# Side-chain choices for a nanobody against a ligase D phosphoesterase domain

The surface this nanobody covers is an acidic stretch of a DNA ligase D 3'-phosphoesterase domain-containing protein. It comprises a short helix bearing tyrosine and tryptophan, an exposed strand, and neighbouring loops rich in aspartate and glutamate.

Target sequence: MDKYRFVVHEHNARRAGLHYDLRLEMDGVLKDWAFRKPLPLEPGVKRYGVQQEDHDLYWLDFEGEIEEGYGAGTMKIWDKGEYEVLERTPDKMVLMFHGSKLKGKYVMLRFKDGWLFFKV

Starting nanobody: EVQLVESGGGLVQPGGSLTLSCAASGSSFSLYDMAWYRQAPGKKRELVAGILRDGSKLYMDSVKGRFTISRDNAKNSVYLQMNSLRAEDTAVYYCAAHRRLPGGRFVDYWGQGTLVTVSS

Modelled complex:
Amino acid sequence: MDKYRFVVHEHNARRAGLHYDLRLEMDGVLKDWAFRKPLPLEPGVKRYGVQQEDHDLYWLDFEGEIEEGYGAGTMKIWDKGEYEVLERTPDKMVLMFHGSKLKGKYVMLRFKDGWLFFKV
Amino acid sequence: EVQLVESGGGLVQPGGSLTLSCAASGSSFSLYDMAWYRQAPGKKRELVAGILRDGSKLYMDSVKGRFTISRDNAKNSVYLQMNSLRAEDTAVYYCAAHRRLPGGRFVDYWGQGTLVTVSS
Repeated sequence: MDKYRFVVHEHNARRAGLHYDLRLEMDGVLKDWAFRKPLPLEPGVKRYGVQQEDHDLYWLDFEGEIEEGYGAGTMKIWDKGEYEVLERTPDKMVLMFHGSKLKGKYVMLRFKDGWLFFKV
Repeated sequence: EVQLVESGGGLVQPGGSLTLSCAASGSSFSLYDMAWYRQAPGKKRELVAGILRDGSKLYMDSVKGRFTISRDNAKNSVYLQMNSLRAEDTAVYYCAAHRRLPGGRFVDYWGQGTLVTVSS
């Protein structure tokens, strides 16, 4: 299995407020989902996230301050590492995470106008 | 489609200053997110500072307050003012141009790099 990179940014945005951006290296870009709560570390918790526009790969290592513009605020790395894709369809992904916080098998499942993210 | 040439690197004592310049060739410079990266021997290349096409500025935490990025779209140039330099700032510094294309793909162009050595 090929391993790909991921990062979770804790983004304290002045306009949008505190949220967590899950960013997965996929298809040559960062696929991006915004969650209002920290991502689950144990089974039994499902988080709802909204997919955002794709981001350039240079965001993988960013930690710092955005001084101006819509996303202005601070951005910290909450977790980073590698992951593997075990299954992928347009509505579902099964992922194996090797992060410092996200570890093990997770499901990303399309739900309403967004996605559910949970550990299994 | 874009060529980037860095200049301004050199040997400087701790606490000193340098200005790095990056000249871009090609049209549509104003559409690119511009950034400076650095790579120290044996380490991964890391994003140092960025200046997005909308003027937003990004800084890694270790350089915030010491480095200032700016751009001049009329001259197709990007600058990195580096003050209060430390030994840990020693690296090859790379200018990069990033752009999102229609269809969600990204293109990245890189310069050849300019060496900055901070040594007492």

Residues are numbered sequentially along each chain, not by an antibody scheme. The binder's Lys57 and Tyr59 in CDR2, with framework Asp61, form backbone hydrogen bonds to target Glu67, Glu65 and Glu63. In CDR3, His98 meets target Tyr58, while Phe106 lies against target Val29, His55 and Asp56.

All structures and outcomes here are model predictions, and experiments might show something different. Each round alters the working design, the best variant so far.

## Round 1: S56T and L58M

Together, S56T and L58M give a better predicted binder, which becomes the working design. In CDR2, Ser56 hydrogen-bonds to the backbone of target Glu68, whereas threonine only grazes that region. Methionine keeps leucine's contacts with target Trp59 and Phe62 but loses Ile66. Elsewhere, binder Arg100 gains contact with target Asp54, and binder Leu47 leaves target Phe62. These mixed changes do not clearly explain the gain.

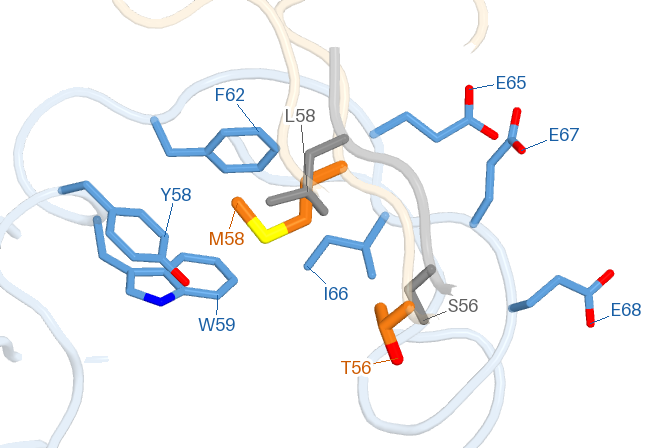
S56T and L58M beside target Trp59, Phe62, Ile66 and Glu68, with old side chains gray, new ones orange and target residues blue. The close-ups each come from a single predicted structure, whose polar contacts are dashed; the text follows the consensus of the predictions, so the two can differ.

## Round 2: H98W and R105S

With H98W and R105S, the nanobody is predicted to bind far worse, so neither is kept. In CDR3, His98 rests against target Asp56 and Tyr58, while Arg105 has no lasting partner. The model cannot place the variant reliably. Tryptophan may be too large for the histidine's space, though its effect is not isolated.

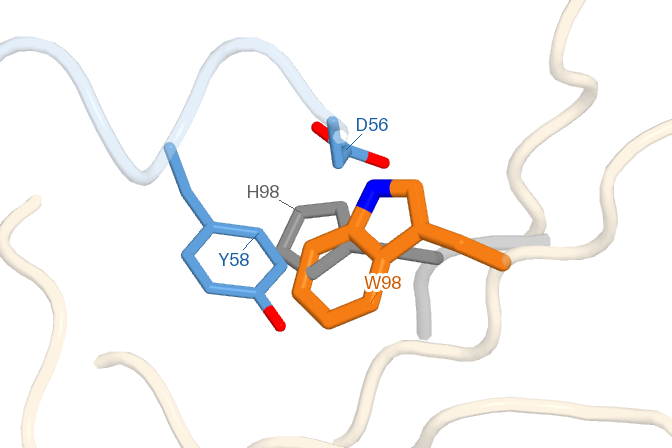
H98W near target Asp56 and Tyr58.

## Round 3: T56W

T56W is expected to hurt greatly, and threonine stays. Binder Thr56 skims the target from Ile66 to Tyr70, and with tryptophan there, no dependable binding arrangement emerges. This single replacement accounts for the loss, plausibly because a bulky double ring cannot fit so near the target loop.

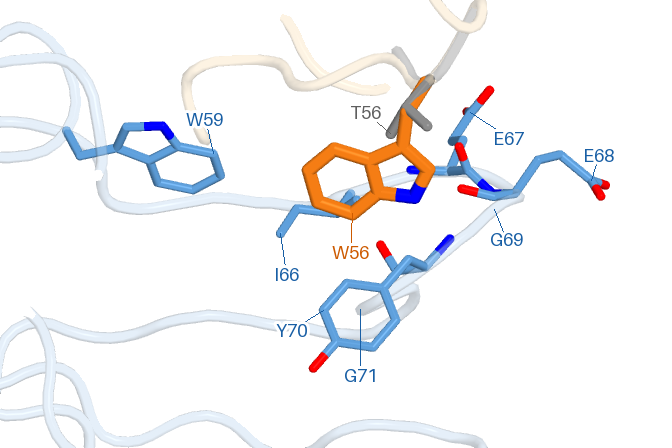
T56W, laid onto the earlier design's pose, beside target Trp59 and Ile66 through Gly71.

## Round 4: Y59F and D108A

The pair Y59F and D108A makes a far better predicted binder, and both enter the working design. Binder Phe59 lacks tyrosine's hydroxyl but retains the backbone bond to target Glu65 and the contact with Glu67. In CDR3, Asp108 sits near target Asp56, another negative charge, while alanine is neutral and makes no regular contact. Relief of that repulsion is a reasonable explanation, although either replacement could contribute.

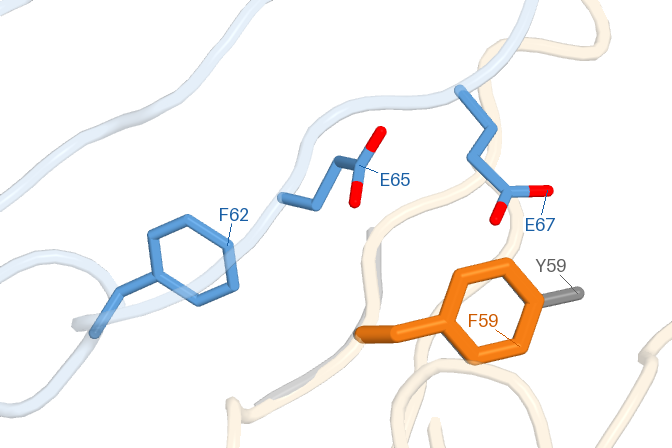
Y59F with target Phe62, Glu65 and Glu67.

## Round 5: F59Q and G104W

F59Q with G104W is much less likely to bind, by the model, and is set aside. Beforehand, binder Phe59 lies against target Glu67, and Gly104 in CDR3 brushes target Val29. The variant's placement is uncertain. Glutamine gives up a flat ring, while tryptophan adds bulk where glycine allows a tight turn, so either could be responsible.

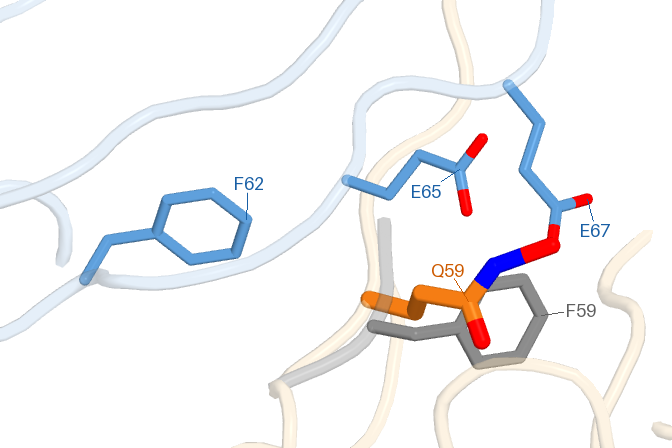
F59Q beside target Phe62, Glu65 and Glu67.

## Round 6: R100Q and F106P

The CDR3 replacements R100Q and F106P yield a far poorer predicted binder and are dropped. Binder Arg100 forms a salt bridge with target Asp54, whereas glutamine touches target Val29 and hydrogen-bonds to Asp56. Binder Phe106 spans target Val29, His55 and Asp56, but proline reaches only Gly28. Losing the broad aromatic contact probably matters, and the lost charge or proline's constrained backbone may add to the cost.

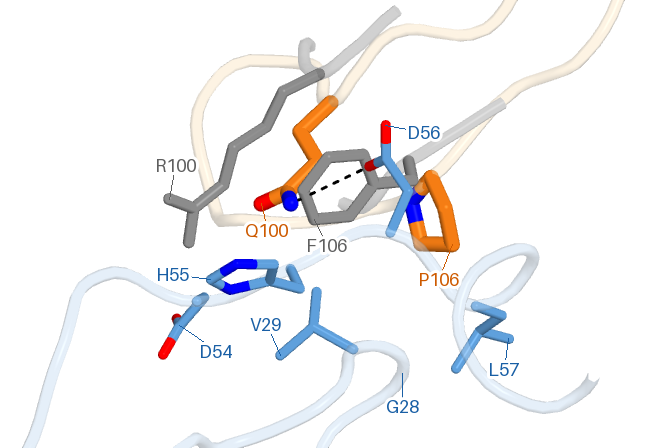
R100Q and F106P among target Gly28, Val29, Asp54, His55 and Asp56.

## Round 7: R105L

R105L is expected to help, and it joins the working design. Arginine at this CDR3 position has no stable contact, while leucine settles against target Gly28. Binder His98 also gains a hydrogen bond to target Asp56. Glycine leaves its backbone accessible, so a compact nonpolar side chain may rest there and steady the binder's loop.

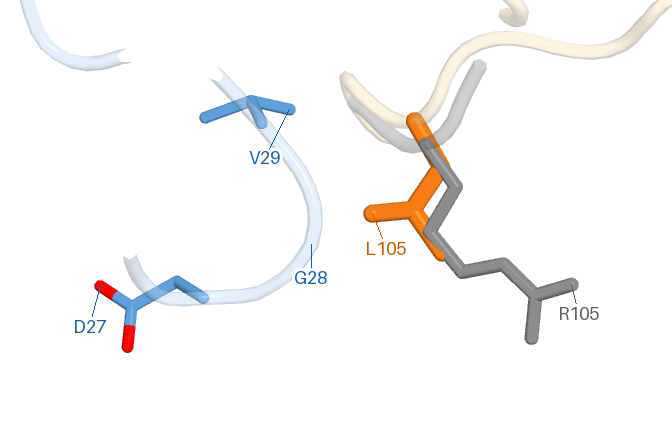
R105L next to target Asp27, Gly28 and Val29.

## Round 8: F59Y, R100K and V107L

Combining F59Y, R100K and V107L produces a much poorer predicted binder, leaving the working design unchanged. Binder Tyr59 makes the same contacts as phenylalanine, and position 107 stays uninvolved with either side chain. Binder Lys100 forms a salt bridge with target Glu53 in place of arginine's with Asp54. Binder Lys64 gains a bridge to target Glu67, but binder Leu105 loses target Gly28. No single cause stands out, and the added charge pairing evidently does not compensate.

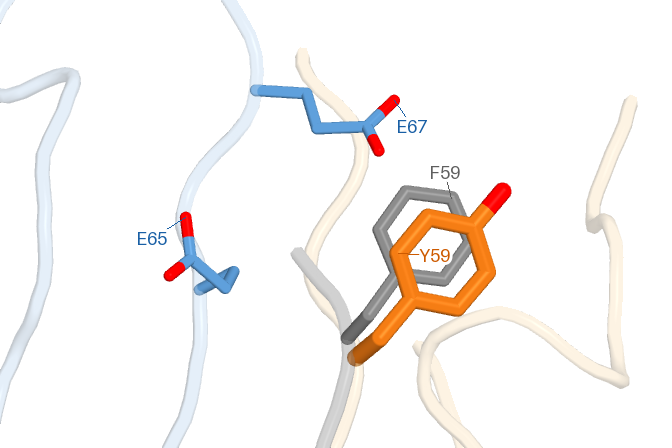
F59Y alongside target Glu65 and Glu67.

## Round 9: R53S, M58L and R100K

A variant carrying R53S, M58L and R100K is predicted to bind better, and all three are carried forward. Binder Leu58 regains target Ile66 while holding Trp59 and Phe62. Neither arginine nor serine at binder position 53 engages the target consistently, and Lys100 gives up the salt bridge to target Asp54 without finding another. A fuller fit of leucine to the hydrophobic patch could explain the gain. However, the opposite replacement accompanies an improvement in round 1, so leucine cannot take the credit alone.

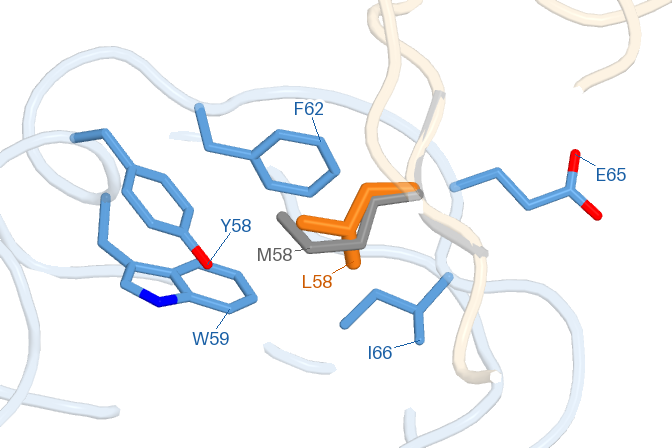
M58L facing target Trp59, Phe62 and Ile66.

## Round 10: F59N and L105S

F59N plus L105S is less likely to bind, by the model, and is not adopted. Binder Asn59 preserves the backbone bond to target Glu65, still touches Glu67 and adds a hydrogen bond to it. Binder Asp61 also picks up target Gly64, but Ser105 lacks leucine's contact with target Gly28. The new interactions seem insufficient to repay the nonpolar surface removed.

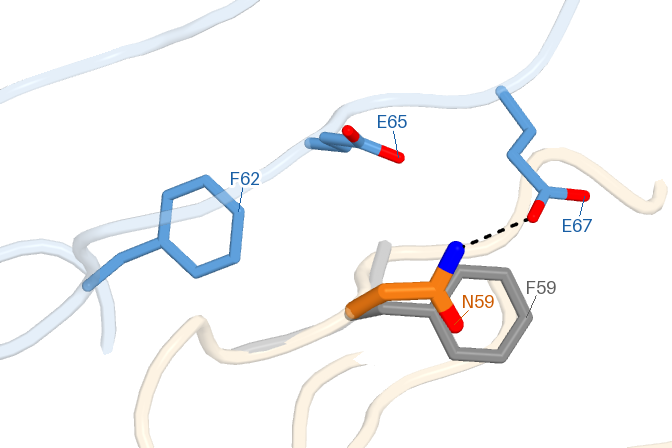
F59N near target Phe62, Glu65 and Glu67.

## Round 11: F59T and F106K

Introducing F59T and F106K is expected to hurt badly, so both phenylalanines remain. Binder Phe59 lies along the target strand, and Phe106 now covers target Val29 and Asp54 through Asp56. The model finds no convincing placement without them. Lysine might seem suited to those aspartates, but a flexible charged chain is probably a weak substitute for a ring's broad face. Threonine may share the blame.

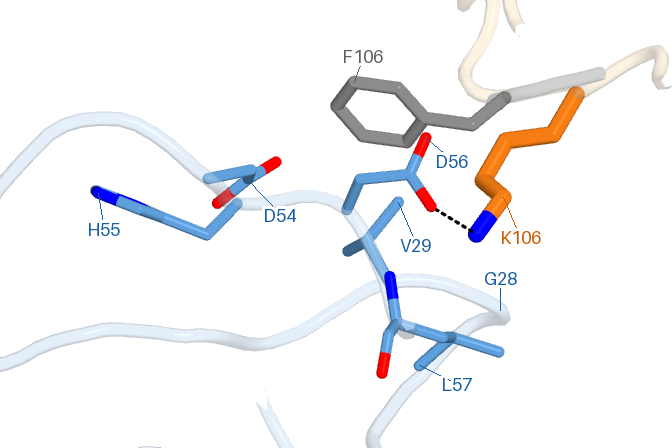
F106K with target Val29, Asp54, His55 and Asp56.

## Round 12: F59I and H98L

After F59I and H98L, the nanobody is a far poorer predicted binder, and the pair is discarded. Binder His98 both hydrogen-bonds to target Asp56 and leans on Tyr58, and leucine's side chain cannot supply that bond. Isoleucine keeps binder position 59 hydrophobic but changes the shape offered to target Glu67. The modelled complex is too uncertain to show which matters more.

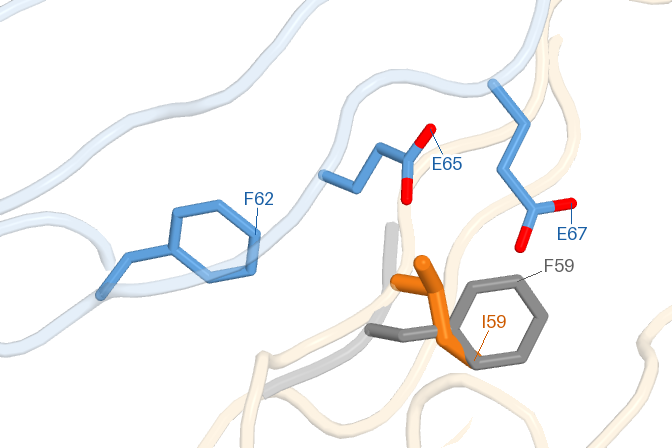
F59I next to target Phe62, Glu65 and Glu67.

## Round 13: F59S and F106N

By the model, F59S and F106N leave the nanobody much less likely to bind, and the working design stands. Small polar groups replace the binder rings that meet target Glu67 and the patch around His55. As in round 11, no reliable complex results. This suggests that at least one ring is important, without establishing which.

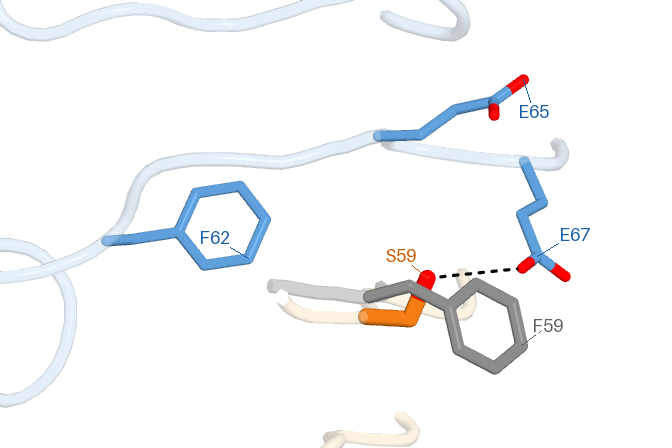
F59S alongside target Phe62, Glu65 and Glu67.

## Round 14: L52V and L58Y

The CDR2 variant with L52V and L58Y is predicted to bind much worse and is not retained. Valine loses the light touch of binder Leu52 on target Tyr58. The new tyrosine reaches target Trp59, Phe62 and Ile66, just as leucine does. Meanwhile, framework Leu47 gains target Tyr58 and Phe62, and binder Leu105 loses target Gly28. These wider changes hint that the larger ring shifts how the nanobody sits, though valine may also contribute.

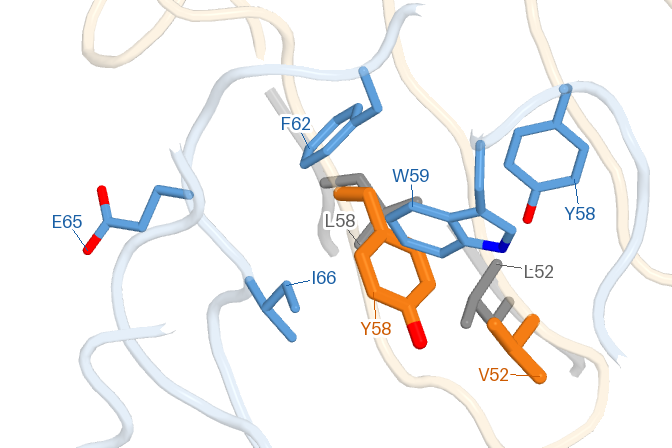
L52V and L58Y with target Tyr58, Trp59, Phe62 and Ile66.

## Round 15: F106W

On its own, F106W gives a far poorer predicted binder, so Phe106 stays. The binder's phenyl ring fits against target Val29, Asp54, His55 and Asp56, but the tryptophan variant cannot be positioned with confidence. Aromatic character alone is therefore not enough in the model, and the site appears sensitive to ring size and shape.

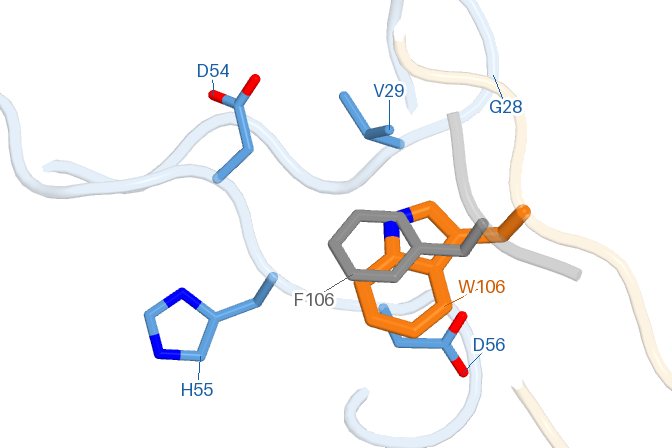
F106W beside target Gly28, Val29 and Asp54 through Asp56.

## Round 16: L58I, F59Y and L105Y

The replacements L58I, F59Y and L105Y are expected to hurt severely, and none is kept. Isoleucine moves the side-chain branch beside target Trp59, Phe62 and Ile66. Binder Tyr59 adds a hydroxyl by the target strand, and Tyr105 brings a large ring to the position facing target Gly28. With no trustworthy arrangement to inspect, the cause stays open, although F59Y also features in the loss in round 8.

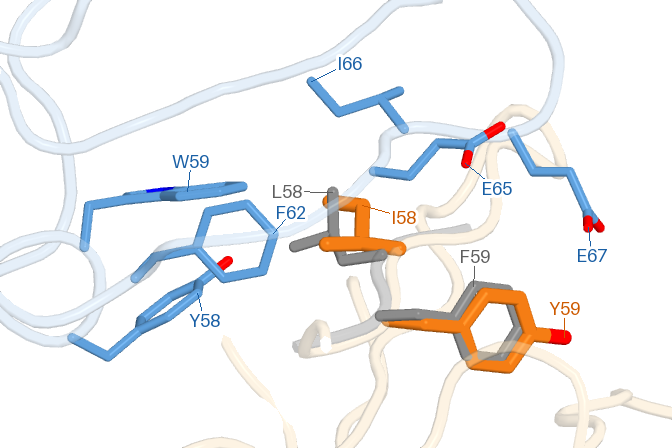
L58I and F59Y near target Trp59, Phe62, Glu65, Ile66 and Glu67.

## Round 17: L52F and T56Y

With L52F and T56Y, the design is far less likely to bind, by the model, and both are rejected. Binder Leu52 only brushes target Tyr58, as Thr56 does the target segment from Ile66 to Tyr70. Enlarging both leaves the complex unresolved. Echoing round 3, a light contact need not mean there is room for a ring.

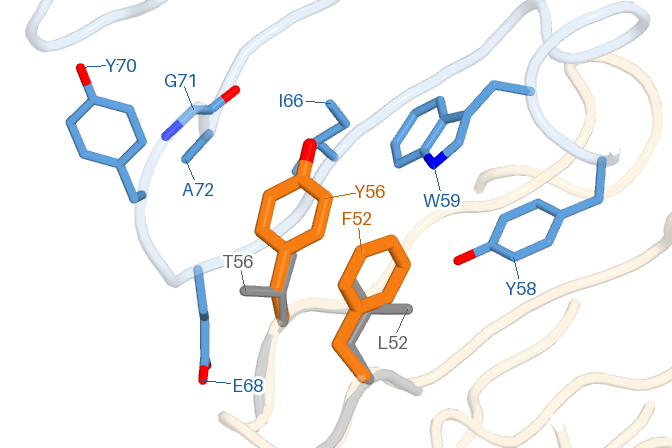
L52F and T56Y, laid onto the earlier design's pose, near target Tyr58, Trp59, Ile66, Glu68 and Tyr70.

## The resulting design

The best design overall is the one from round 9, a far better predicted binder than the start, with a confidently modelled interface. It differs from the start by R53S, S56T, Y59F, R100K, R105L and D108A.

Final nanobody: EVQLVESGGGLVQPGGSLTLSCAASGSSFSLYDMAWYRQAPGKKRELVAGILSDGTKLFMDSVKGRFTISRDNAKNSVYLQMNSLRAEDTAVYYCAAHRKLPGGLFVAYWGQGTLVTVSS

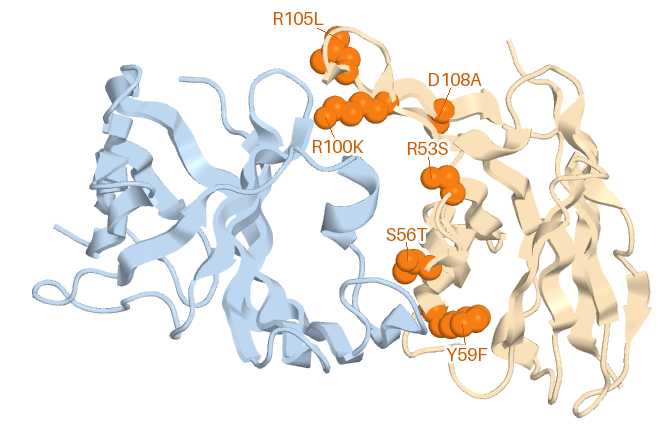
The final complex, with the target pale blue, the binder pale orange and side chains that differ from the start as orange spheres.

## What this target wants from a binder

The predictions favor backbone pairing of binder residues 57, 59 and 61 with target Glu67, Glu65 and Glu63, supported by closely fitting nonpolar side chains. Binder Leu58 covers target Trp59, Phe62 and Ile66, with methionine also tolerated there, and framework Met60 adds contact with target Phe62. Phenylalanine appears best at binder position 59, though it is never varied alone.

In CDR3, the model favors His98 against target Asp56 and Tyr58, leucine at 105 over target Gly28, and phenylalanine at 106 across target Val29 and Asp54 through Asp56. A neutral residue at binder position 108 probably avoids repulsion from target Asp56.

The clearest things to avoid are tryptophan at binder positions 56 and 106. Combined replacements also caution against larger rings at 52, 58 and 98, and against removing the phenylalanines. Although this surface is acidic, the best design sheds three arginines, so the predictions seem to reward a good fit more than additional positive charge.